# Nanobody mutations at the interface with an Actinomycetes DUF952 protein

The target is a DUF952 domain-containing protein from Actinomycetes.

Target sequence: MVGHRVLHVAFSDDWEACERFGEYNVATRNTLYEVAGFVHATTLSGLPSVLHGPYADASIPLVLAVIDEGSLADEGIEVAWVPADGAGAPVPRILGAFPMDGRTVPAVIELERVDGRWVVPDLSGFSVRP

Starting nanobody sequence: QVQLQESGGGLVQPGGSLRLSCAASGFTFKDYIMSWVRQAPGEGREWVSSITARKGYPFYAKSVKGRFTIARDNVKNTLYLLMDSLKSDDTAVYYCAKLPEDGPREYDSWGQGTQVTVSS

Predicted starting complex, target first:
Amino acid sequence: MVGHRVLHVAFSDDWEACERFGEYNVATRNTLYEVAGFVHATTLSGLPSVLHGPYADASIPLVLAVIDEGSLADEGIEVAWVPADGAGAPVPRILGAFPMDGRTVPAVIELERVDGRWVVPDLSGFSVRP
Amino acid sequence: QVQLQESGGGLVQPGGSLRLSCAASGFTFKDYIMSWVRQAPGEGREWVSSITARKGYPFYAKSVKGRFTIARDNVKNTLYLLMDSLKSDDTAVYYCAKLPEDGPREYDSWGQGTQVTVSS
Repeated sequence: MVGHRVLHVAFSDDWEACERFGEYNVATRNTLYEVAGFVHATTLSGLPSVLHGPYADASIPLVLAVIDEGSLADEGIEVAWVPADGAGAPVPRILGAFPMDGRTVPAVIELERVDGRWVVPDLSGFSVRP
Repeated sequence: QVQLQESGGGLVQPGGSLRLSCAASGFTFKDYIMSWVRQAPGEGREWVSSITARKGYPFYAKSVKGRFTIARDNVKNTLYLLMDSLKSDDTAVYYCAKLPEDGPREYDSWGQGTQVTVSS
């Protein structure tokens, strides 16, 4: 089965704050969707670069949200694919704030930091884009 | 003692703008979710907007999204609501409200309100 889900890295406290309102509107660390114009997302292959680049120095808890593309489409929220810098695969961008229900977000995984480095979790079984 | 004091209400024509303020004291303002709630005559209270602690992420009711802007100033301990493109349906008393830190949606403190009247 081809993967139909994209990934989003968030601070745990930002994720929890948005859950209280049932809508996620944070583009990436310290940046609102309304400012950026999209929510940053990634694929399985892109995840290490996100964790070890822009979040490498994060010292507070992170979560990884698994986001269902089908549910986004049903809500009228497009996922756009843009060229990556260098030789990487295209990068997904979620073009809207999105509802935080179990259909749209089937999984949220607390990320672990080992020896100062964020660990990529096992995502087999979540149908994540490669 | 938590105190919330709203100001900035008034009479305005449809399409007009107002800026509401809420002066807060008696608690560490930056650590709490703050909200605007309104009540039209003969109606229940309606949530308008909230802004998260510290980083200030805004959320809006569908009826005001795109027209209203919530903001907080954690140095001045002040909550704001910038209201643009006002309509008669926005006529209400606007209350500043504080949520408890642990996250239930029940407000634990309220101001006395400021009247906004939109009429031609």

All structures and binding effects described here are computed, and none is measured by experiment.

## Trial 1: I33Q

I33Q, in the binder's CDR1, ranks worse than the starting design, which remains the template. A branched hydrocarbon becomes a polar amide, but neither design can be placed reliably on the target, so contacts cannot explain the difference.

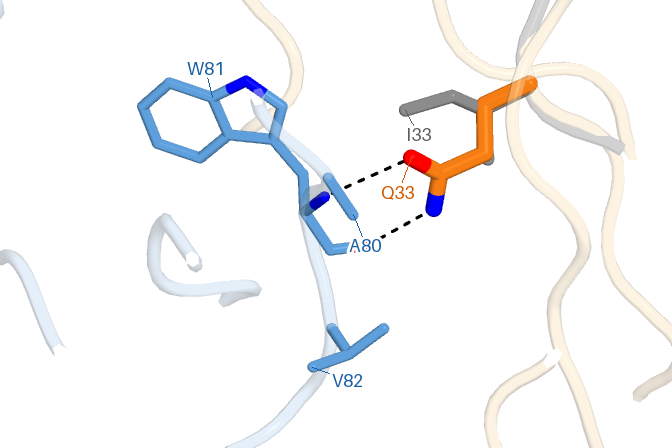
I33Q near target A80, W81 and V82, with the old binder overlaid on the new pose, the old side chain gray, the new one orange and target residues blue. Throughout, dashed lines are the polar contacts of just the one model drawn; the text goes by what most predictions agree on, which may be fewer bonds.

## Trial 2: Y57F

The CDR2 mutation Y57F is predicted to strengthen binding and enters the template. The binder now adopts a defined pose, with F57 lying against target D14, A17, C18, V26 and L32. Removing the hydroxyl plausibly lets the ring settle on this largely nonpolar patch without the cost of burying a polar group.

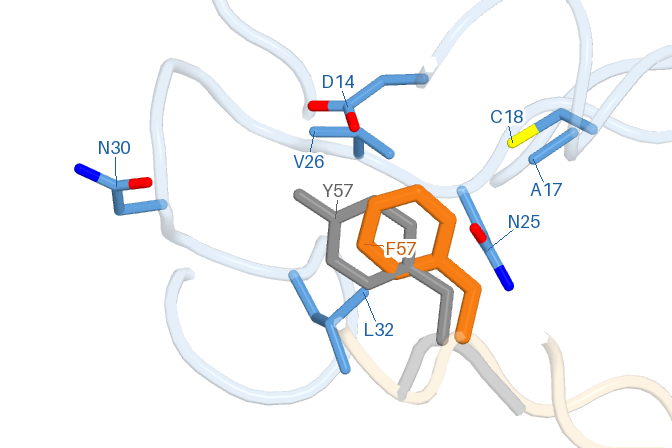
Y57F among target D14, A17, C18, V26 and L32.

## Trial 3: F59M

With F59M in CDR2, predicted affinity is far lower. In the template, F59 rests against target C18, F21, E23 and N25, whereas the variant has no dependable binding mode. Methionine is also hydrophobic, which suggests that the site needs the flat, rigid shape of the ring as well.

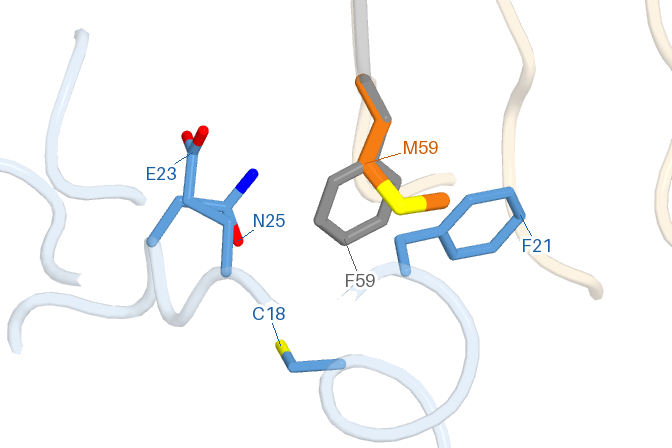
F59M overlaid on the earlier pose, with target C18, F21, E23 and N25.

## Trial 4: E101K

E101K reverses a charge in CDR3 and is predicted to be strongly deleterious. Binder E101 only grazes target R20, yet the lysine variant cannot be positioned with confidence. Repulsion from the arginine is possible, although so faint a contact does not explain the size of the effect.

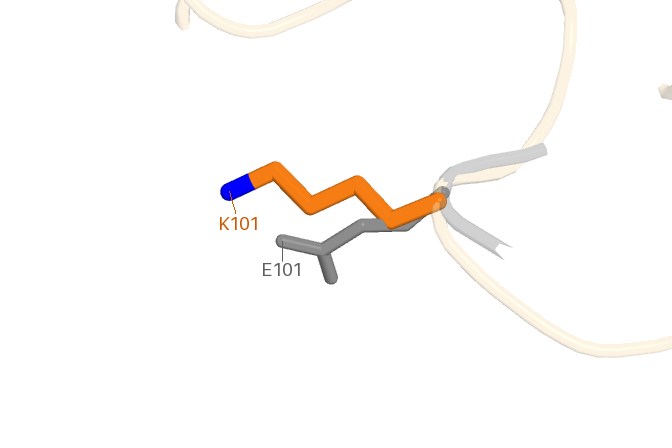
E101K overlaid on the earlier pose, with no target residue near enough to draw.

## Trial 5: L99Y

L99Y, also in CDR3, is predicted to diminish binding. The leucine has marginal contact with target R20, and the tyrosine makes no consistent contact with the target. The larger side chain apparently adds bulk without finding a partner.

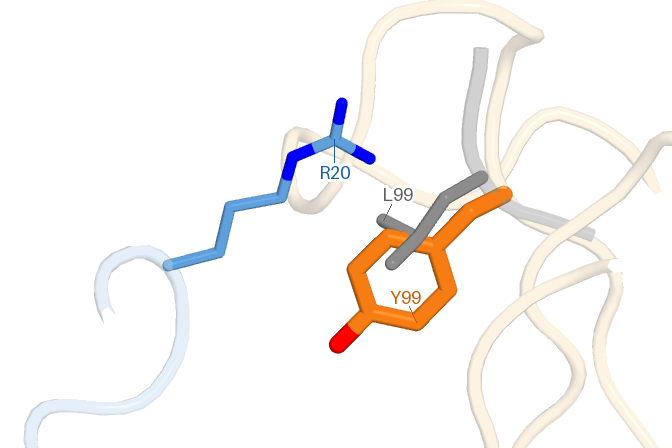
L99Y shown with target R20.

## Trial 6: K55Y and F59G

Together, the CDR2 mutations K55Y and F59G rank far worse than the template. Beforehand, binder K55 forms a salt bridge with target D14, and binder F59 contacts target C18, F21, E23 and N25. Afterward, no reliable pose remains. Loss of the F59 ring is a plausible cause, given trial 3, but this trial does not separate the two mutations.

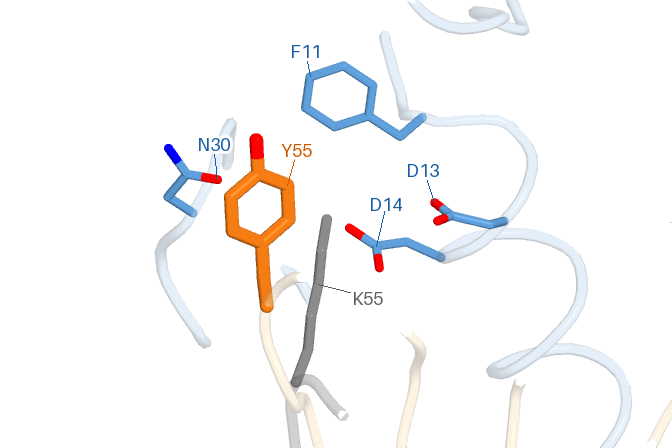
K55Y shown with target F11, D13, D14 and N30.

## Trial 7: K55Y

K55Y alone is predicted to boost binding greatly and is carried forward. The lysine's salt bridge and packing with target D14 give way to a tyrosine that lies against target N30 and hydrogen-bonds to its backbone. Neighboring binder R54 gains salt bridges to target D13 and D14, along with packing against target I60.

Some contacts disappear: binder I33 leaves target R20, binder F57 leaves target C18, and binder R105 loses its hydrogen bond to the target R20 backbone. The net gain may come from a better arrangement of CDR2, in which arginine takes over the acidic patch and tyrosine holds the nearby loop. The result also points to F59G as the harmful mutation in trial 6.

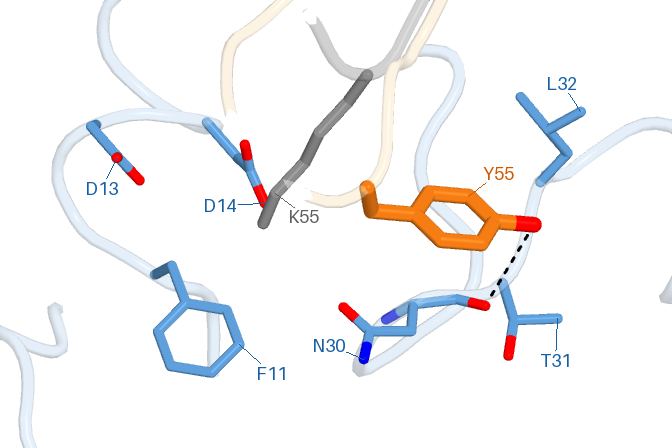
K55Y with target F11, D13, D14, N30, T31 and L32.

## Trial 8: F59T

F59T in CDR2 is predicted to weaken binding sharply. The template's F59 spans target A17, C18, F21, E23 and N25, and with threonine the binder's placement becomes uncertain. A short, polar side chain probably cannot cover this surface.

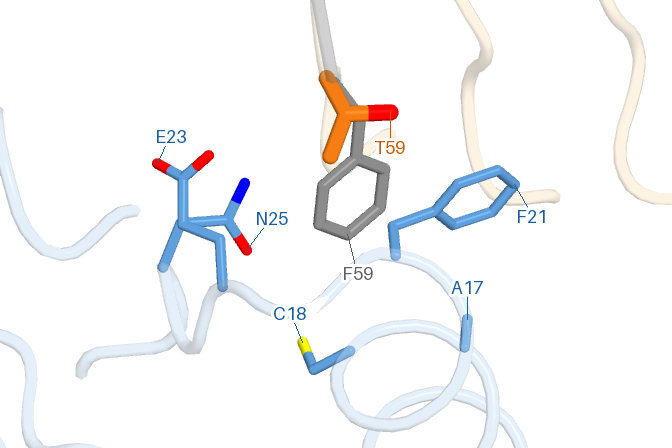
F59T overlaid on the earlier pose, with target A17, C18, F21, E23 and N25.

## Trial 9: Y55R

Predicted affinity is much lower with the CDR2 mutation Y55R. The tyrosine's packing and hydrogen bond at target N30 go, and no well-defined complex remains. Arginine, like the original lysine, fares far worse than tyrosine, suggesting that this position prefers an aromatic ring to a positive charge despite the target acids nearby.

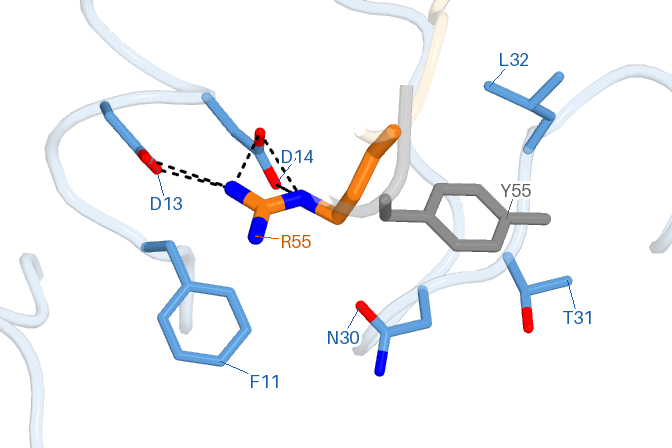
Y55R near target D13, D14, N30, T31 and L32.

## Trial 10: F59V

The CDR2 variant F59V ranks far worse. Valine replaces the ring that covers target A17, C18, F21, E23 and N25, and the binder has no settled position. Valine resembles threonine in shape but is nonpolar, so polarity alone is unlikely to explain trial 8. Both residues probably lack the necessary reach.

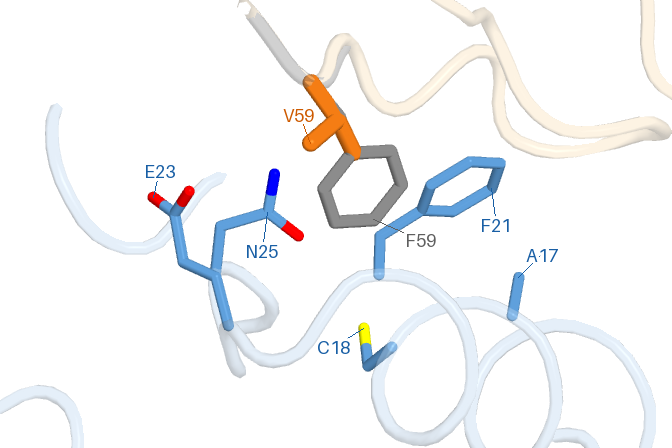
F59V superimposed on the earlier pose beside target A17, C18, F21, E23 and N25.

## Trial 11: R54I

R54I in CDR2 is predicted to be highly deleterious. Binder R54 pairs with target D13 and D14 and leans on target I60, while the variant yields no trustworthy pose. Isoleucine offers nonpolar surface but cannot form salt bridges, so charge pairing appears central to this position.

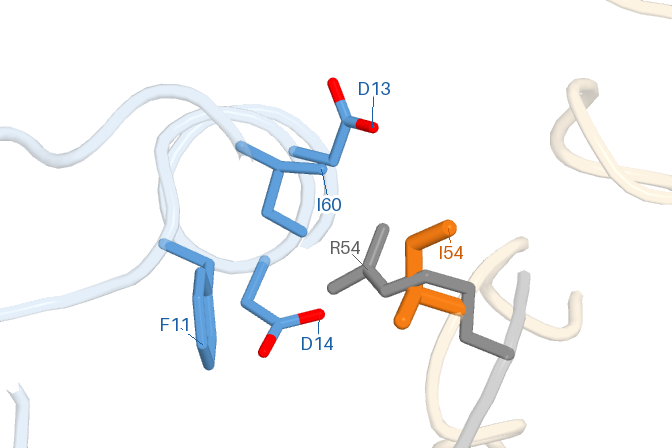
R54I with target F11, D13, D14 and I60.

## Trial 12: F59W

F59W enlarges an aromatic side chain in CDR2 and is predicted to diminish binding substantially. The phenylalanine's fit against target A17, C18, F21, E23 and N25 gives way to an uncertain binding mode. Since smaller, more flexible and now larger residues all fare poorly, the site seems closely matched to a phenyl ring.

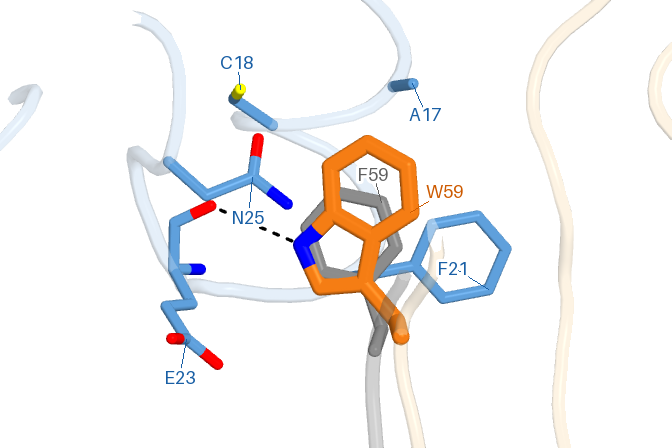
F59W beside target A17, C18, F21, E23 and N25.

## Trial 13: Y55G

Y55G removes a CDR2 side chain, and predicted affinity is far lower. Glycine keeps neither the packing nor the hydrogen bond with target N30, and binder I33 also loses contact with target F21. The tyrosine therefore seems to contribute in its own right, beyond simply displacing lysine, although glycine may also loosen the loop.

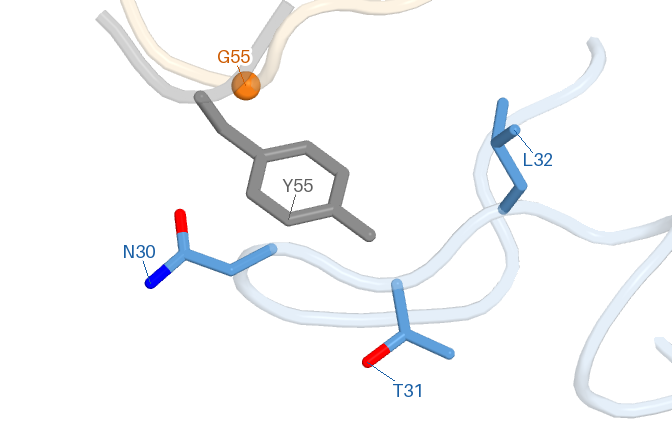
Y55G with target N30, T31 and L32.

## Trial 14: S50L

S50L, at the start of CDR2, ranks much worse than the template. The small serine sits against target F21, and the leucine variant cannot be placed reliably. Leucine often suits an aromatic neighbor, but here there is probably too little room for it.

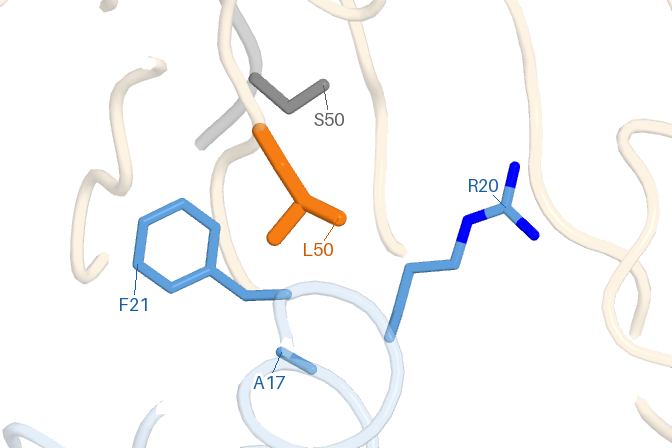
S50L near target A17, R20 and F21.

## Trial 15: P58Q

The CDR2 mutation P58Q is predicted to weaken binding markedly. Binder P58 hydrogen-bonds through its backbone to target N25, whereas the variant's pose is unresolved. Glutamine has the same backbone carbonyl, so the likely loss is proline's rigidity, which may orient the flanking binder rings F57 and F59.

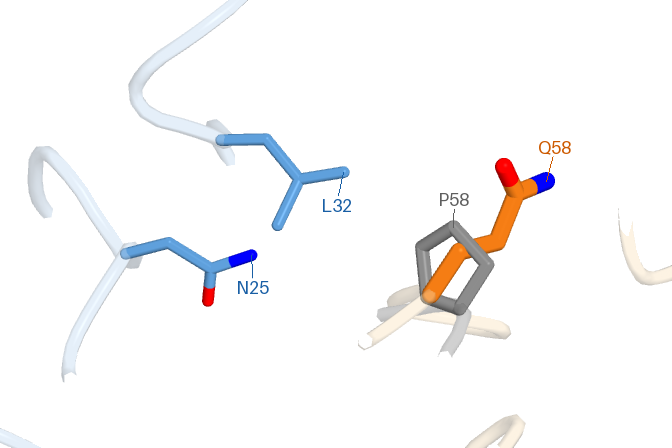
P58Q with target N25 and L32.

## Trial 16: G103Y and P104A

G103Y and P104A, made together in CDR3, are predicted to be strongly beneficial, and both join the template. Where binder G103 only brushes target R20, Y103 lies along target D13, E16 and A17 and makes a backbone hydrogen bond to R20. Binder P104 has such a bond in the earlier design, but A104 scarcely reaches that arginine. Binder R105 gains a backbone hydrogen bond to target R20, while binder Y55 loses its hydrogen bond to target N30.

The new ring may add useful coverage of the target helix, and removing proline may let the loop realign around target R20. Neither mutation is tried alone, so the gain belongs to the pair.

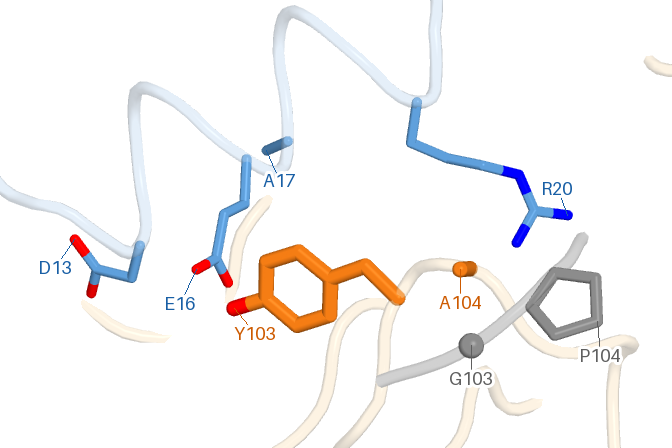
G103Y and P104A with target D13, E16, A17 and R20, the old binder overlaid on the new pose.

## Trial 17: F57H

With F57H in CDR2, the design ranks far worse. Binder F57 contacts target D14, V26, N30, T31 and L32, of which histidine retains only V26 and L32. New packing between binder L99 and target R20 does not make up the loss. Together with trial 2, this suggests that the site favors a wholly nonpolar ring over one bearing polar atoms.

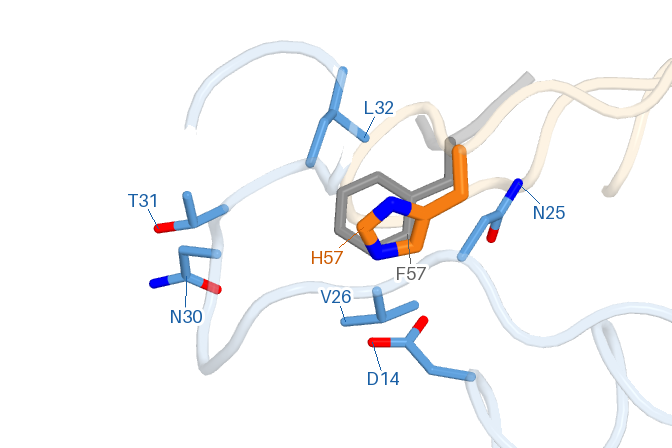
F57H among target D14, N25, V26, N30, T31 and L32.

## The best design and what the predictions favor

The best design carries K55Y, Y57F, G103Y and P104A. It ranks far better than the starting nanobody, and its interface is predicted with confidence.

Final sequence: QVQLQESGGGLVQPGGSLRLSCAASGFTFKDYIMSWVRQAPGEGREWVSSITARYGFPFYAKSVKGRFTIARDNVKNTLYLLMDSLKSDDTAVYYCAKLPEDYAREYDSWGQGTQVTVSS

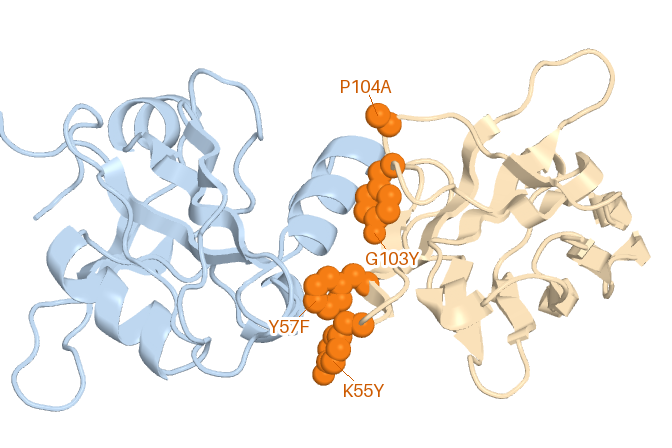
The whole final complex, with the target pale blue, the binder pale orange and side chains that differ from the start as orange spheres.

The predictions favor an interface carried mainly by CDR2. Phenylalanine is preferred at binder position 57, against the target surface around V26 and L32, and at binder position 59, against target A17, C18, F21, E23 and N25. Proline between them supplies a backbone hydrogen bond to target N25. Binder position 54 favors arginine opposite target D13 and D14, and position 55 favors tyrosine against target N30.

In CDR3, the favored combination is Y103 with A104, which puts a ring on the target helix while the binder backbone hydrogen-bonds to target R20. Binder I33, framework W47 and the small S50 meet target F21, and framework K65 forms a salt bridge with target E23, although neither framework position is varied.

The predictions disfavor polar rings at binder position 57, every tested replacement of F59, a positive charge or glycine at 55, and added bulk at 50 or 99. They also argue against giving up the binder's R54 charge or P58 ring, and against reversing the charge of its E101.